# Designing an antibody Fv against an EVE domain protein

The target is an EVE domain-containing protein from Cyanobacteriota.

Target sequence: MAYWLLKSEPHVYSYADLERDRQTIWDGVNNNLALKYIRTMQPKDLALIYHTGDERRAIGIAEVISLPYVDPKLDDPKRAVVDVKAVRSLPQPVTLAQIKQDPDFEGFDLIRISRLSVVPVSEVHWQKILKLAEL

Starting Fv, numbered sequentially along each chain: VH: EVQLVESGGGLVQPGGSLRLSCATSGYYSSSGVTHWVRQAPGKGLEWVASIEYSGSKTNYNQRFKGRFTISLDKSKRTAYLQMNSLRAEDTAVYYCASVGIMSKTYWGQGTLVTVSS VL: DIQMTQSPSSLSASVGDRVTITCRASQSLDDIVLTFLHWYQQKPGKAPKVLISYANRLKSGVPSRFSGSGSGTDFTLTISSLQPEDFATYYCQHSLVYPYTFGQGTKVEIK

Backbone model:
């Protein structure tokens, strides 16, 4: 089981939208490193859904429910996608500011690579985020 | 919120040409696809053509045999359907539809093309 | 080209009835993880609206009385308890390969 963080602009697709839909294709990723990470995902992997823009916070948990596959609306084999489903919202959102001020997150790619939309999360960082979220 | 607005429909004589526009407002995905779908009066839906936002991939329904050309102006966020050598059987409401991020689908309200002498 | 055949072409039913519409494709619409079959509703004078994508994925805002099932070549749209606002024409459509094609439509009338 691996842990991820998936970025989304909330006015485009929010965690509330994912809860309403129950599941969705997680597409729109075009960065090569992010696509490489998507191609390593497996069913049962967990992801934080992170709202970008003015919010800049993790807001909920999703589960990967498919193997990687090619975006079905495009004829481009490089555009890997997965399906995800909503699991639960975080009792307390976890902000980027909270993460940046905590030295336990040194080296976390959310901080290091600010434009990366698919971020691997170590188990240690995952558990720390859950604790900050009061889970 | 994404909105699609078609324009350019109207009355045209057989053998004439017409260019339809599909303007997109709101969020515009670089990984999106725009389609044209038509519906003759009292008939079902017929897929016409598609264009990926990249502009590198277009696809056509061969029933129109090169009479129709889809294109995209990214700076105007507008797709076009150039229709040439029009025939009476091309009379239809022409819809544009967009499939974007998270497979969200949007439809315009359509523009009527009437091909008649 | 893949041919899409719907049945019936039209039906009349009472409010509260369970309604079933079938769609058959001339070849399998299954791929590795997806089934490329979609259902649309179109009311008179309006643009089509997607109800169900990939055979069984209910679109956001669509009432739960709508459901889709099937795989391979045979698909079903079900309305579990027909409501007055469900008067419309329903289409199946595939997106497996170009050209995309629609079924001929099924007109649902309320008695």
């Amino acid at each position: 089981m691996a842990y991820w963080l998936l970025k989304s602009e909330p006015h485009v697709y929010s965690y509330a939208d994912l809860e309403r839909d129950r599941q969705t294709i997680w597409d729109g990723v075009n960065n090569n490193l992010a696509l490489k990470y998507i191609r390593t995902m497996q069913p049962k992997d967990l992801a934080l859904i992170y709202h970008t823009g003015d919010e800049r916070r993790a807001i909920g948990i999703a589960e990967v429910i498919s193997l990687p596959y090619v975006d079905p609306k495009l004829d481009d084999p490089k555009r890997a996608v997965v399906d995800v489903k909503a699991v639960r919202s975080l009792p307390q959102p976890v902000t980027l500011a909270q993460i940046k001020q905590d030295p336990d997150f040194e080296g976390f790619d959310l901080i290091r690579i600010s434009r990366l939309s698919v971020v691997p999360v170590s188990e240690v960082h995952w558990q720390k985020i859950l604790k900050l979220a009061e889970l | 919120e994404v909105q699609l607005v078609e324009s350019g429909g109207g009355l045209v004589q057989p053998g004439g040409s017409l260019r339809l526009s599909c303007a997109t407002s709101g969020y515009y995905s670089s990984s999106g696809v725009t389609h044209w779908v038509r519906q003759a009066p009292g008939k079902g839906l017929e897929w016409v053509a598609s264009i990926e936002y990249s502009g590198s991939k277009t696809n056509y329904n061969q029933r129109f045999k090169g009479r129709f050309t889809i294109s995209l102006d990214k700076s105007k966020r507008t797709a076009y359907l150039q229709m040439n050598s029009l025939r009476a059987e091309d009379t239809a409401v022409y819809y544009c539809a967009s499939v974007g991020i998270m497979s969200k689908t949007y439809w315009g309200q359509g523009t009527l093309v009437t091909v008649s002498s | 080209d893949i041919q899409m055949t719907q049945s019936p072409s039209s039906l009349s039913a009472s409010v509260g009835d369970r309604v079933t519409i079938t769609c058959r494709a001339s070849q399998s619409l299954d791929d590795i993880v997806l089934t490329f079959l979609h259902w649309y509703q179109q009311k008179p004078g309006k643009a089509p609206k997607v109800l169900i994508s990939y055979a069984n994925r209910l679109k956001s805002g669509v009432p739960s009385r709508f459901s889709g099932s099937g795989s391979g070549t045979d698909f079903t749209l079900t309305i579990s308890s027909l409501q007055p606002e469900d008067f419309a024409t329903y289409y199946c459509q595939h997106s497996l390969v170009y050209p995309y094609t629609f079924g001929q439509g099924t007109k649902v009338e309320i008695k």

Every structure and every verdict on binding here comes from computation, not from experiment.

## The nonpolar contacts

Problem: The starting design is the first parent, meaning the best design so far. How does it respond to heavy Tyr27→His/Ile101→Lys with light Tyr54→Leu?

Solution: The predicted effect is strongly negative, and the parent stays. Heavy Tyr27 and Ile101 originally rest against target Val12, and light Tyr54 against target Ile25 and Pro72. The variant cannot be placed reliably, so its contacts are unknown. A charged lysine beside valine may fit poorly, though the other mutations could be responsible.

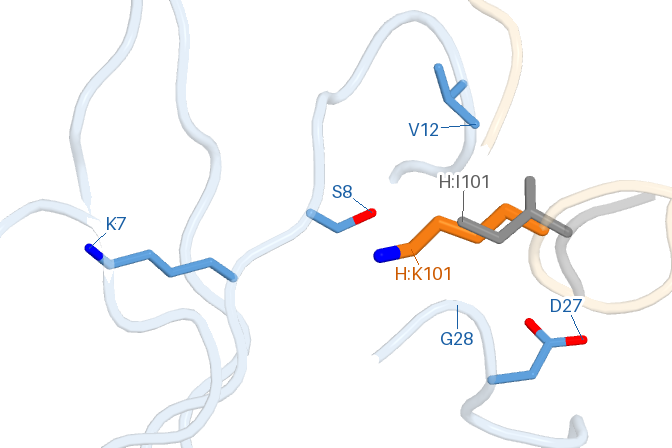
Heavy Ile101→Lys near target Val12, Asp27 and Gly28, with the old side chain gray, the new one orange and target residues blue. In every panel, a dashed line is a polar contact in that particular model; the text goes by what most predictions agree on, which may be fewer bonds.

Problem: What comes of enlarging side chains through heavy Val99→Trp and light Val33→Leu/Leu34→Phe?

Solution: The calculation heavily disfavors this variant, which has no dependable pose. In the parent, heavy Val99 meets target Lys73, while the light pair in CDR-L1 covers target Tyr69, with Leu34 also reaching Pro72. All the replacements remain hydrophobic, so crowding is a plausible cause.

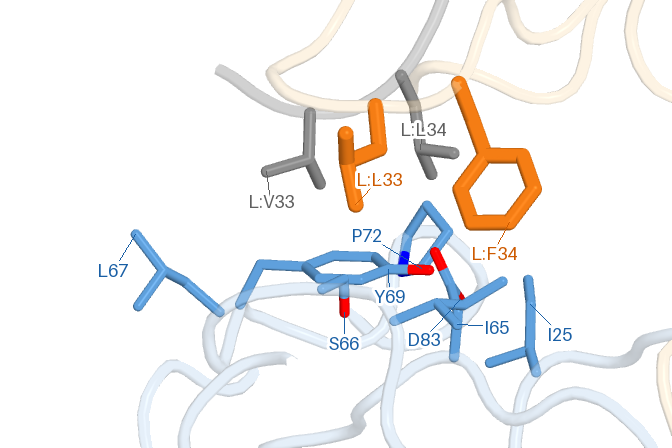
Light Val33→Leu/Leu34→Phe near target Ile25, Tyr69 and Pro72.

Problem: How does heavy Glu52→Leu/Lys104→Arg fare?

Solution: The modelled interaction gets weaker, and the pose becomes uncertain. Heavy Glu52, in CDR-H2, lies against target Leu74 and hydrogen-bonds to the Asp75 backbone, a bond that leucine's side chain cannot make. Heavy Lys104 leans on target Tyr13, and arginine keeps its charge. This variant alone cannot separate the two effects.

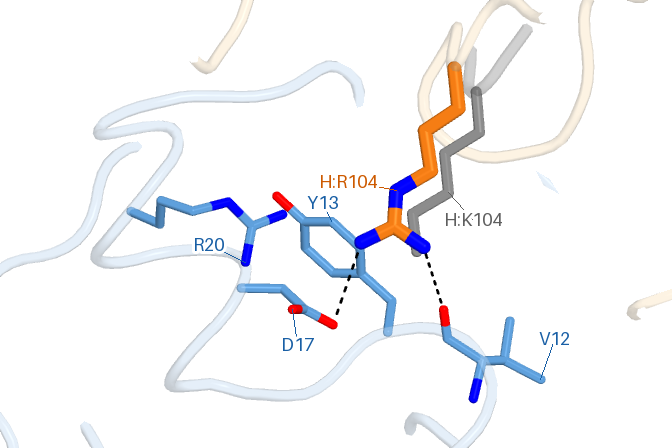
Heavy Lys104→Arg near target Tyr13, Asp17 and Arg20.

Problem: What about heavy Val99→Pro/Ile101→Val with light Leu34→Tyr?

Solution: This combination is computed to be very unfavorable, and no reliable placement emerges. It disturbs the parent's packing against target Lys73, Val12 and the Tyr69/Pro72 patch together. Proline might distort CDR-H3, valine has less reach than isoleucine, and tyrosine may be too bulky for light position 34.

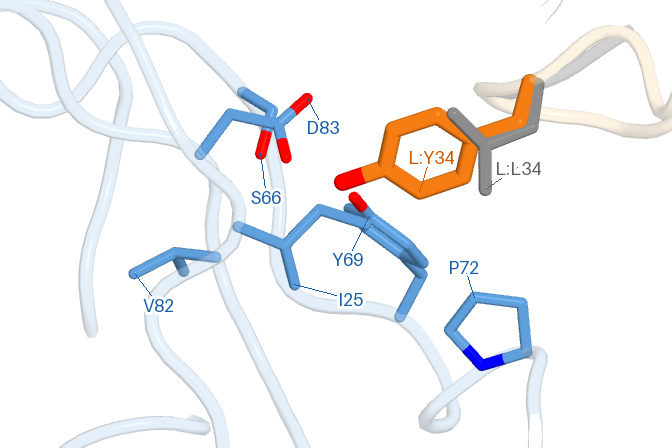
Light Leu34→Tyr near target Tyr69 and Pro72, with the variant superimposed on the parent's pose.

## CDR-H3 and the surrounding loops

Problem: What happens with heavy Gly32→Ser/Lys104→Arg and light Asn56→Ser?

Solution: The predicted effect is positive, and this variant becomes the parent. Heavy Arg104 keeps the contact with target Tyr13, although it sits near the similarly charged target Arg20. Heavy position 32 only grazes target Lys73 before and after, and light position 56 makes no consistent contact. Arginine's flat guanidinium group may suit the tyrosine ring, but the credit is shared. Its acceptance here casts suspicion on heavy Leu52 in the earlier pairing.

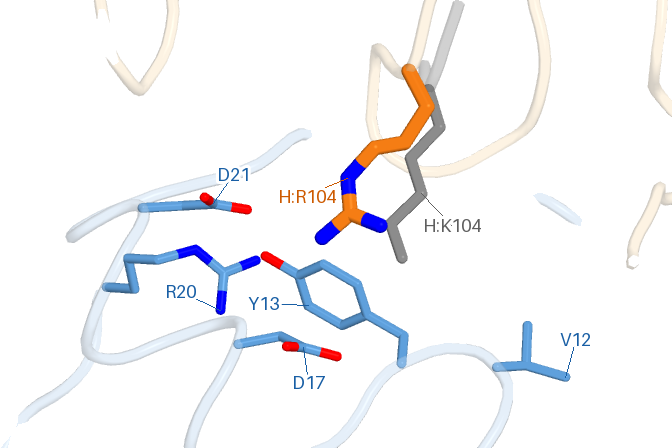
Heavy Lys104→Arg near target Tyr13, Asp17, Arg20 and Asp21.

Problem: How does the new parent take heavy Tyr27→Ile/Met102→Asp with light Leu34→Val/Ser60→Thr?

Solution: The modelled interaction gets much weaker, leaving no trustworthy pose. In the parent, heavy Met102 nestles against target Tyr13 and Trp26 while its backbone hydrogen-bonds to Thr24 and Asp27. A short, charged aspartate probably suits that aromatic site poorly. The light mutations also alter residues touching target Tyr69, Pro72 and Asp21, whereas heavy Tyr27 has no stable contact in this parent.

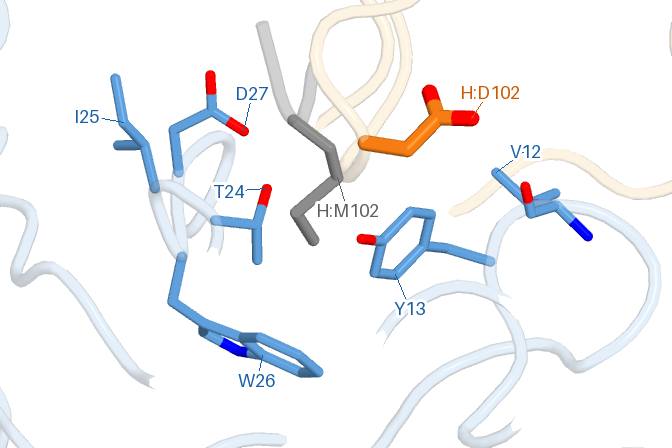
Heavy Met102→Asp near target Tyr13, Thr24, Trp26 and Asp27.

Problem: What follows from heavy Tyr27→Asp/Ser31→Leu, both in CDR-H1?

Solution: The pair is strongly disfavored by the calculation, and its position on the target is unresolved. Heavy Ser31 hydrogen-bonds to target Arg79 in the parent, and leucine lacks a hydroxyl to do the same. Heavy Tyr27 has no lasting contact to lose, though replacing it could reshape the loop.

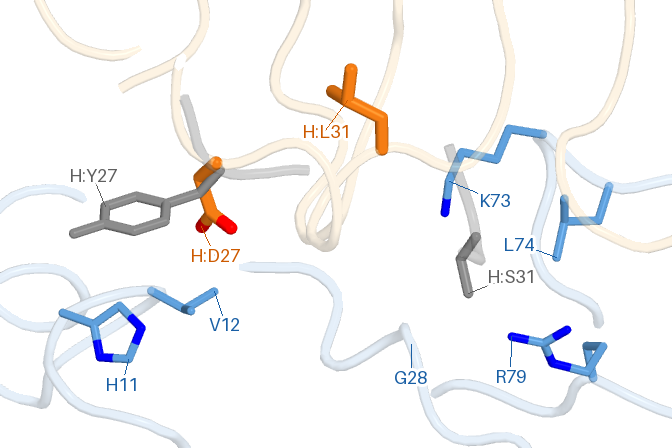
Heavy Tyr27→Asp/Ser31→Leu near target Val12 and Arg79, with the variant superimposed on the parent's pose.

Problem: Where does heavy Glu52→Arg/Met102→Leu with light Leu34→Ala/Ser60→Gly lead?

Solution: The predicted effect is sharply negative, again without a credible pose. The charge reverses beside target Leu74 and Asp75, and branched leucine replaces flexible methionine at target Tyr13 and Trp26. The light mutations trim away most of the side chain covering target Tyr69 and Pro72, along with the hydroxyl available to Asp21. Any of these could matter.

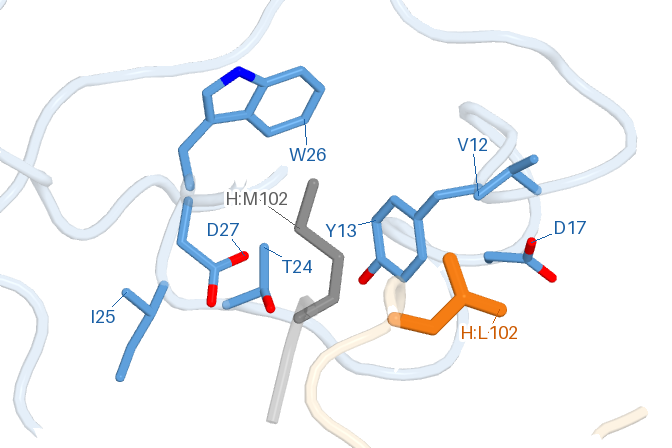
Heavy Met102→Leu near target Tyr13 and Trp26, with the variant superimposed on the parent's pose.

Problem: What does heavy Ile101→Arg/Arg104→Trp do?

Solution: It is computed to be highly unfavorable. The Fv adopts a different pose, in which heavy Arg101 lies on target Tyr69 and forms a salt bridge with Asp83, replacing isoleucine's contact with target Asp27. Heavy Trp104 finds no regular partner, so this position loses target Tyr13. The new salt bridge apparently cannot compensate for giving up the original arrangement.

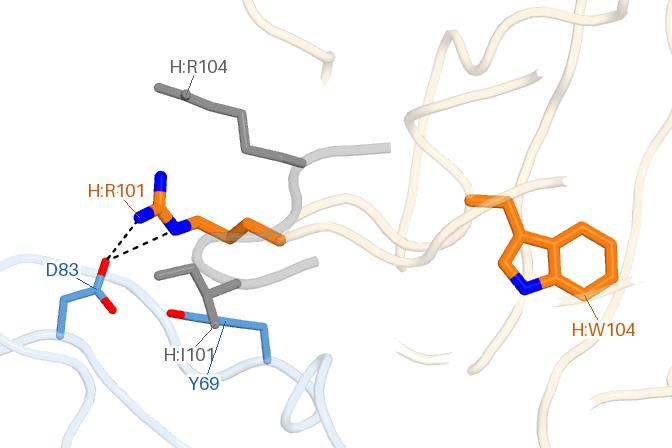
Heavy Ile101→Arg/Arg104→Trp with target Tyr69 and Asp83, the parent being superimposed on the variant's pose.

## The heavy loops and the rim of the interface

Problem: How does heavy Tyr53→His/Gly55→Asn, in CDR-H2, compare with the parent?

Solution: The calculation favors it, and both mutations carry forward. Neither position touches the target consistently, before or after, so the contacts do not explain the gain. An effect on loop shape is possible.

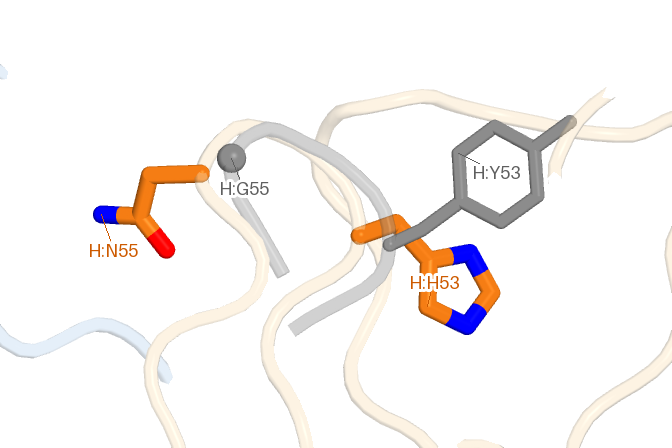
Heavy Tyr53→His/Gly55→Asn, with no target residue near enough to draw.

Problem: What is the result of heavy Ser30→Asp/Ser32→Gly/Glu52→Ile/Ser103→Asn?

Solution: The modelled interaction gets stronger, making this the next parent. Heavy Ile52 stays against target Leu74 and Asp75 without glutamate's hydrogen bond, so that bond is dispensable here. Removing a negative charge beside Asp75 while offering Leu74 a hydrocarbon surface may help, although the earlier leucine variant warns that hydrophobicity alone is no guarantee. Heavy Gly32, now restored, brushes target Lys73 and Leu74, Asn103 brushes target Thr24 and Ile25, and Asp30 has no regular partner.

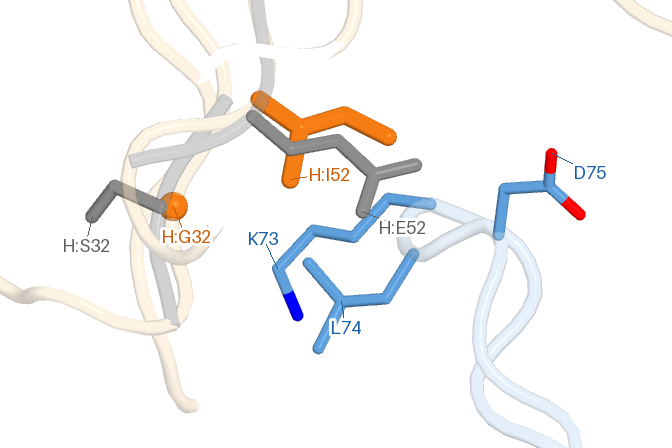
Heavy Ser32→Gly/Glu52→Ile near target Lys73, Leu74 and Asp75.

Problem: What do the aromatic rings of heavy Gly32→Trp/Ile101→Tyr bring?

Solution: Their predicted effect is negative, and the parent stands. Heavy Tyr101 trades target Asp27 for Val12 and Gly28, and heavy Asn103 settles against target Ile25. Heavy Trp32, however, loses glycine's glancing contacts with target Lys73 and Leu74. The rings may fit the loops less well despite the added packing.

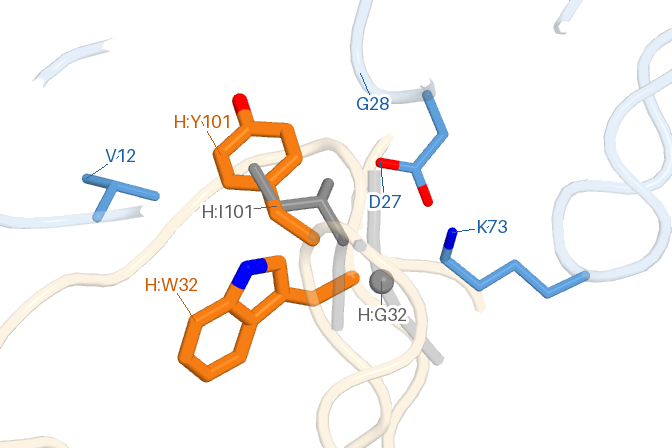
Heavy Gly32→Trp/Ile101→Tyr near target Val12, Asp27, Gly28 and Lys73.

Problem: How does heavy Gly100→Gln/Arg104→Tyr with light Ser60→Ile turn out?

Solution: The modelled interaction gets far weaker. In this parent, heavy Arg104 touches target Tyr13, hydrogen-bonds to the Val12 backbone and forms a salt bridge with Asp17. Tyrosine keeps only Tyr13, and hydrogen-bonds instead to target Arg20 and Asp21. Light Ile60 swaps a hydrogen bond to Asp21 for packing on Arg20, while heavy position 100 still just skims target Asp27 and Lys73. Heavy Asn103 gains packing on target Ile25, but Met102 loses its backbone bond to Thr24. Losing that bond and the salt bridge may outweigh the gains.

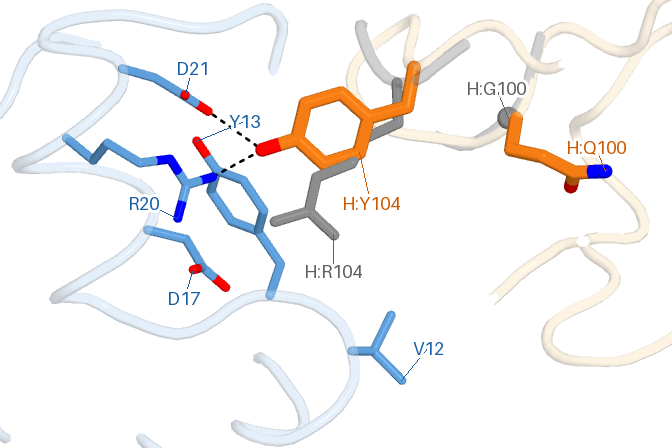
Heavy Gly100→Gln/Arg104→Tyr near target Tyr13, Asp17, Arg20 and Asp21.

Problem: What is the effect of heavy Tyr28→Phe/Ser56→Leu with light Asp31→Asn?

Solution: The set is computed to be favorable and becomes the parent. None of these positions holds a persistent target contact in either design, and heavy Arg104 even loses its bond to the target Val12 backbone. The contacts leave this improvement unexplained.

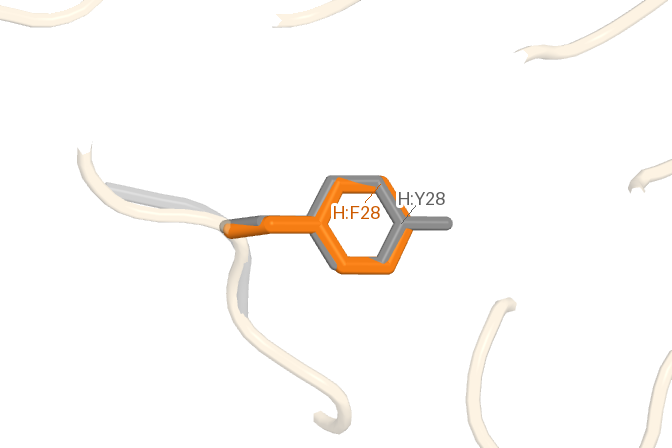
Heavy Tyr28→Phe, with no target residue within drawing distance.

## Around target Asp75 and Asp83

Problem: What happens when heavy Lys57→Arg accompanies light Arg57→Tyr?

Solution: The calculation strongly disfavors the pair. The parent's salt bridges from heavy Lys57 to target Asp75 and from light Arg57 to target Asp83 both vanish, and neither replacement finds a stable partner. The pose shifts, separating heavy Ile52 from Asp75 and breaking heavy Met102's bond to target Thr24. Because only the light mutation removes a charge, it is the likelier trigger, but it is not tested alone.

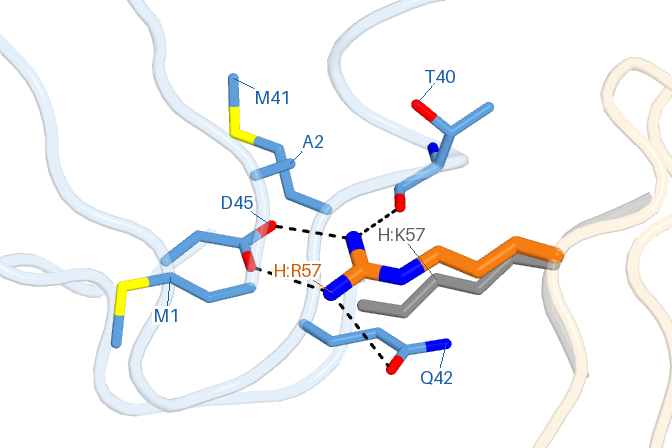
Heavy Lys57→Arg with target Met1, Thr40, Gln42 and Asp45, the parent being superimposed on the variant's pose.

Problem: How does heavy Ile52→Leu with light Leu34→Ile/Tyr98→Trp fare?

Solution: The predicted effect is large and negative, so the parent remains. Heavy Leu52 still meets target Leu74 and Asp75, and light Trp98 adds only a faint touch on target Lys73 to the one on Asp75. Light Ile34 keeps target Tyr69 but loses Pro72, suggesting that side-chain branching matters there. Leucine at heavy position 52 also appears in an earlier disfavored variant, so it may share the blame.

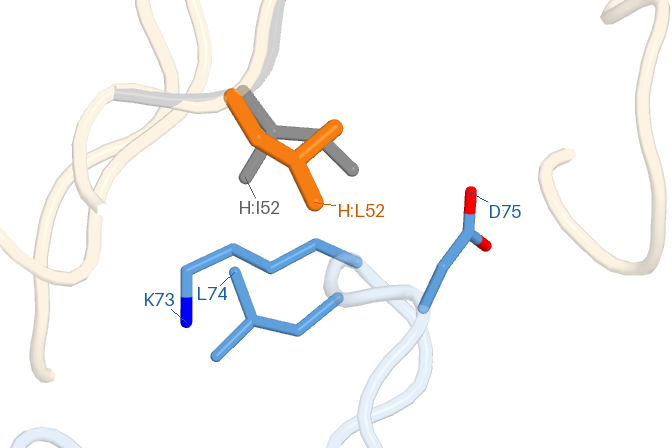
Heavy Ile52→Leu near target Lys73, Leu74 and Asp75.

## What this target wants

The best design carries heavy Tyr28→Phe/Ser30→Asp/Glu52→Ile/Tyr53→His/Gly55→Asn/Ser56→Leu/Ser103→Asn/Lys104→Arg and light Asp31→Asn/Asn56→Ser. The calculation favors it greatly over the start and models its interface with confidence.

Its sequence is: VH: EVQLVESGGGLVQPGGSLRLSCATSGYFSDSGVTHWVRQAPGKGLEWVASIIHSNLKTNYNQRFKGRFTISLDKSKRTAYLQMNSLRAEDTAVYYCASVGIMNRTYWGQGTLVTVSS VL: DIQMTQSPSSLSASVGDRVTITCRASQSLDNIVLTFLHWYQQKPGKAPKVLISYASRLKSGVPSRFSGSGSGTDFTLTISSLQPEDFATYYCQHSLVYPYTFGQGTKVEIK

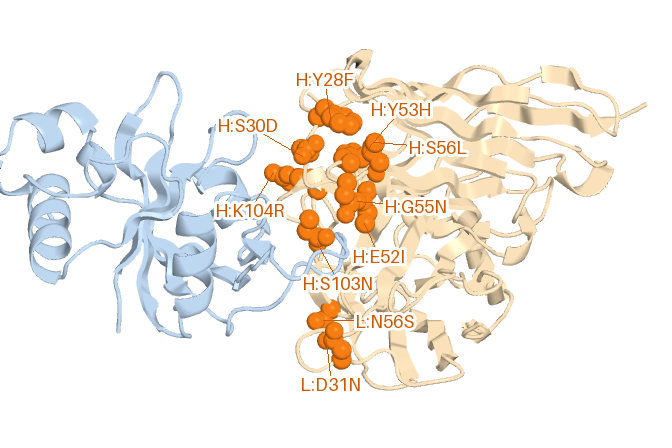
The whole complex, with the target pale blue, the Fv pale orange and side chains that differ from the start as orange spheres.

The predictions favor moderately sized nonpolar side chains against the target's loops. Heavy Met102 covers target Tyr13 and Trp26, with its backbone bonded to Thr24 and Asp27. Heavy Ile101 meets target Val12 and Asp27, heavy Val33 and Val99 meet target Lys73, and heavy Ile52 meets target Leu74 and Asp75. Light Val33 and Leu34 cover target Tyr69, and Leu34 and Phe36 cover Pro72. Heavy Tyr27 adds a ring against target Val12.

They also favor positive side chains facing the target's aspartates: heavy Arg104 at Asp17, heavy Lys57 at Asp75 and light Arg57 at Asp83. The small hydroxyl side chain of heavy Ser31 serves target Arg79.

The predictions argue against charges at heavy positions 101 and 102, aromatic rings at heavy position 104, and giving up the salt bridges. Every variant replacing heavy Ile101, heavy Met102 or light Leu34 is disfavored, though always alongside other mutations. The favored variants keep these residues and mostly alter the rim of the interface.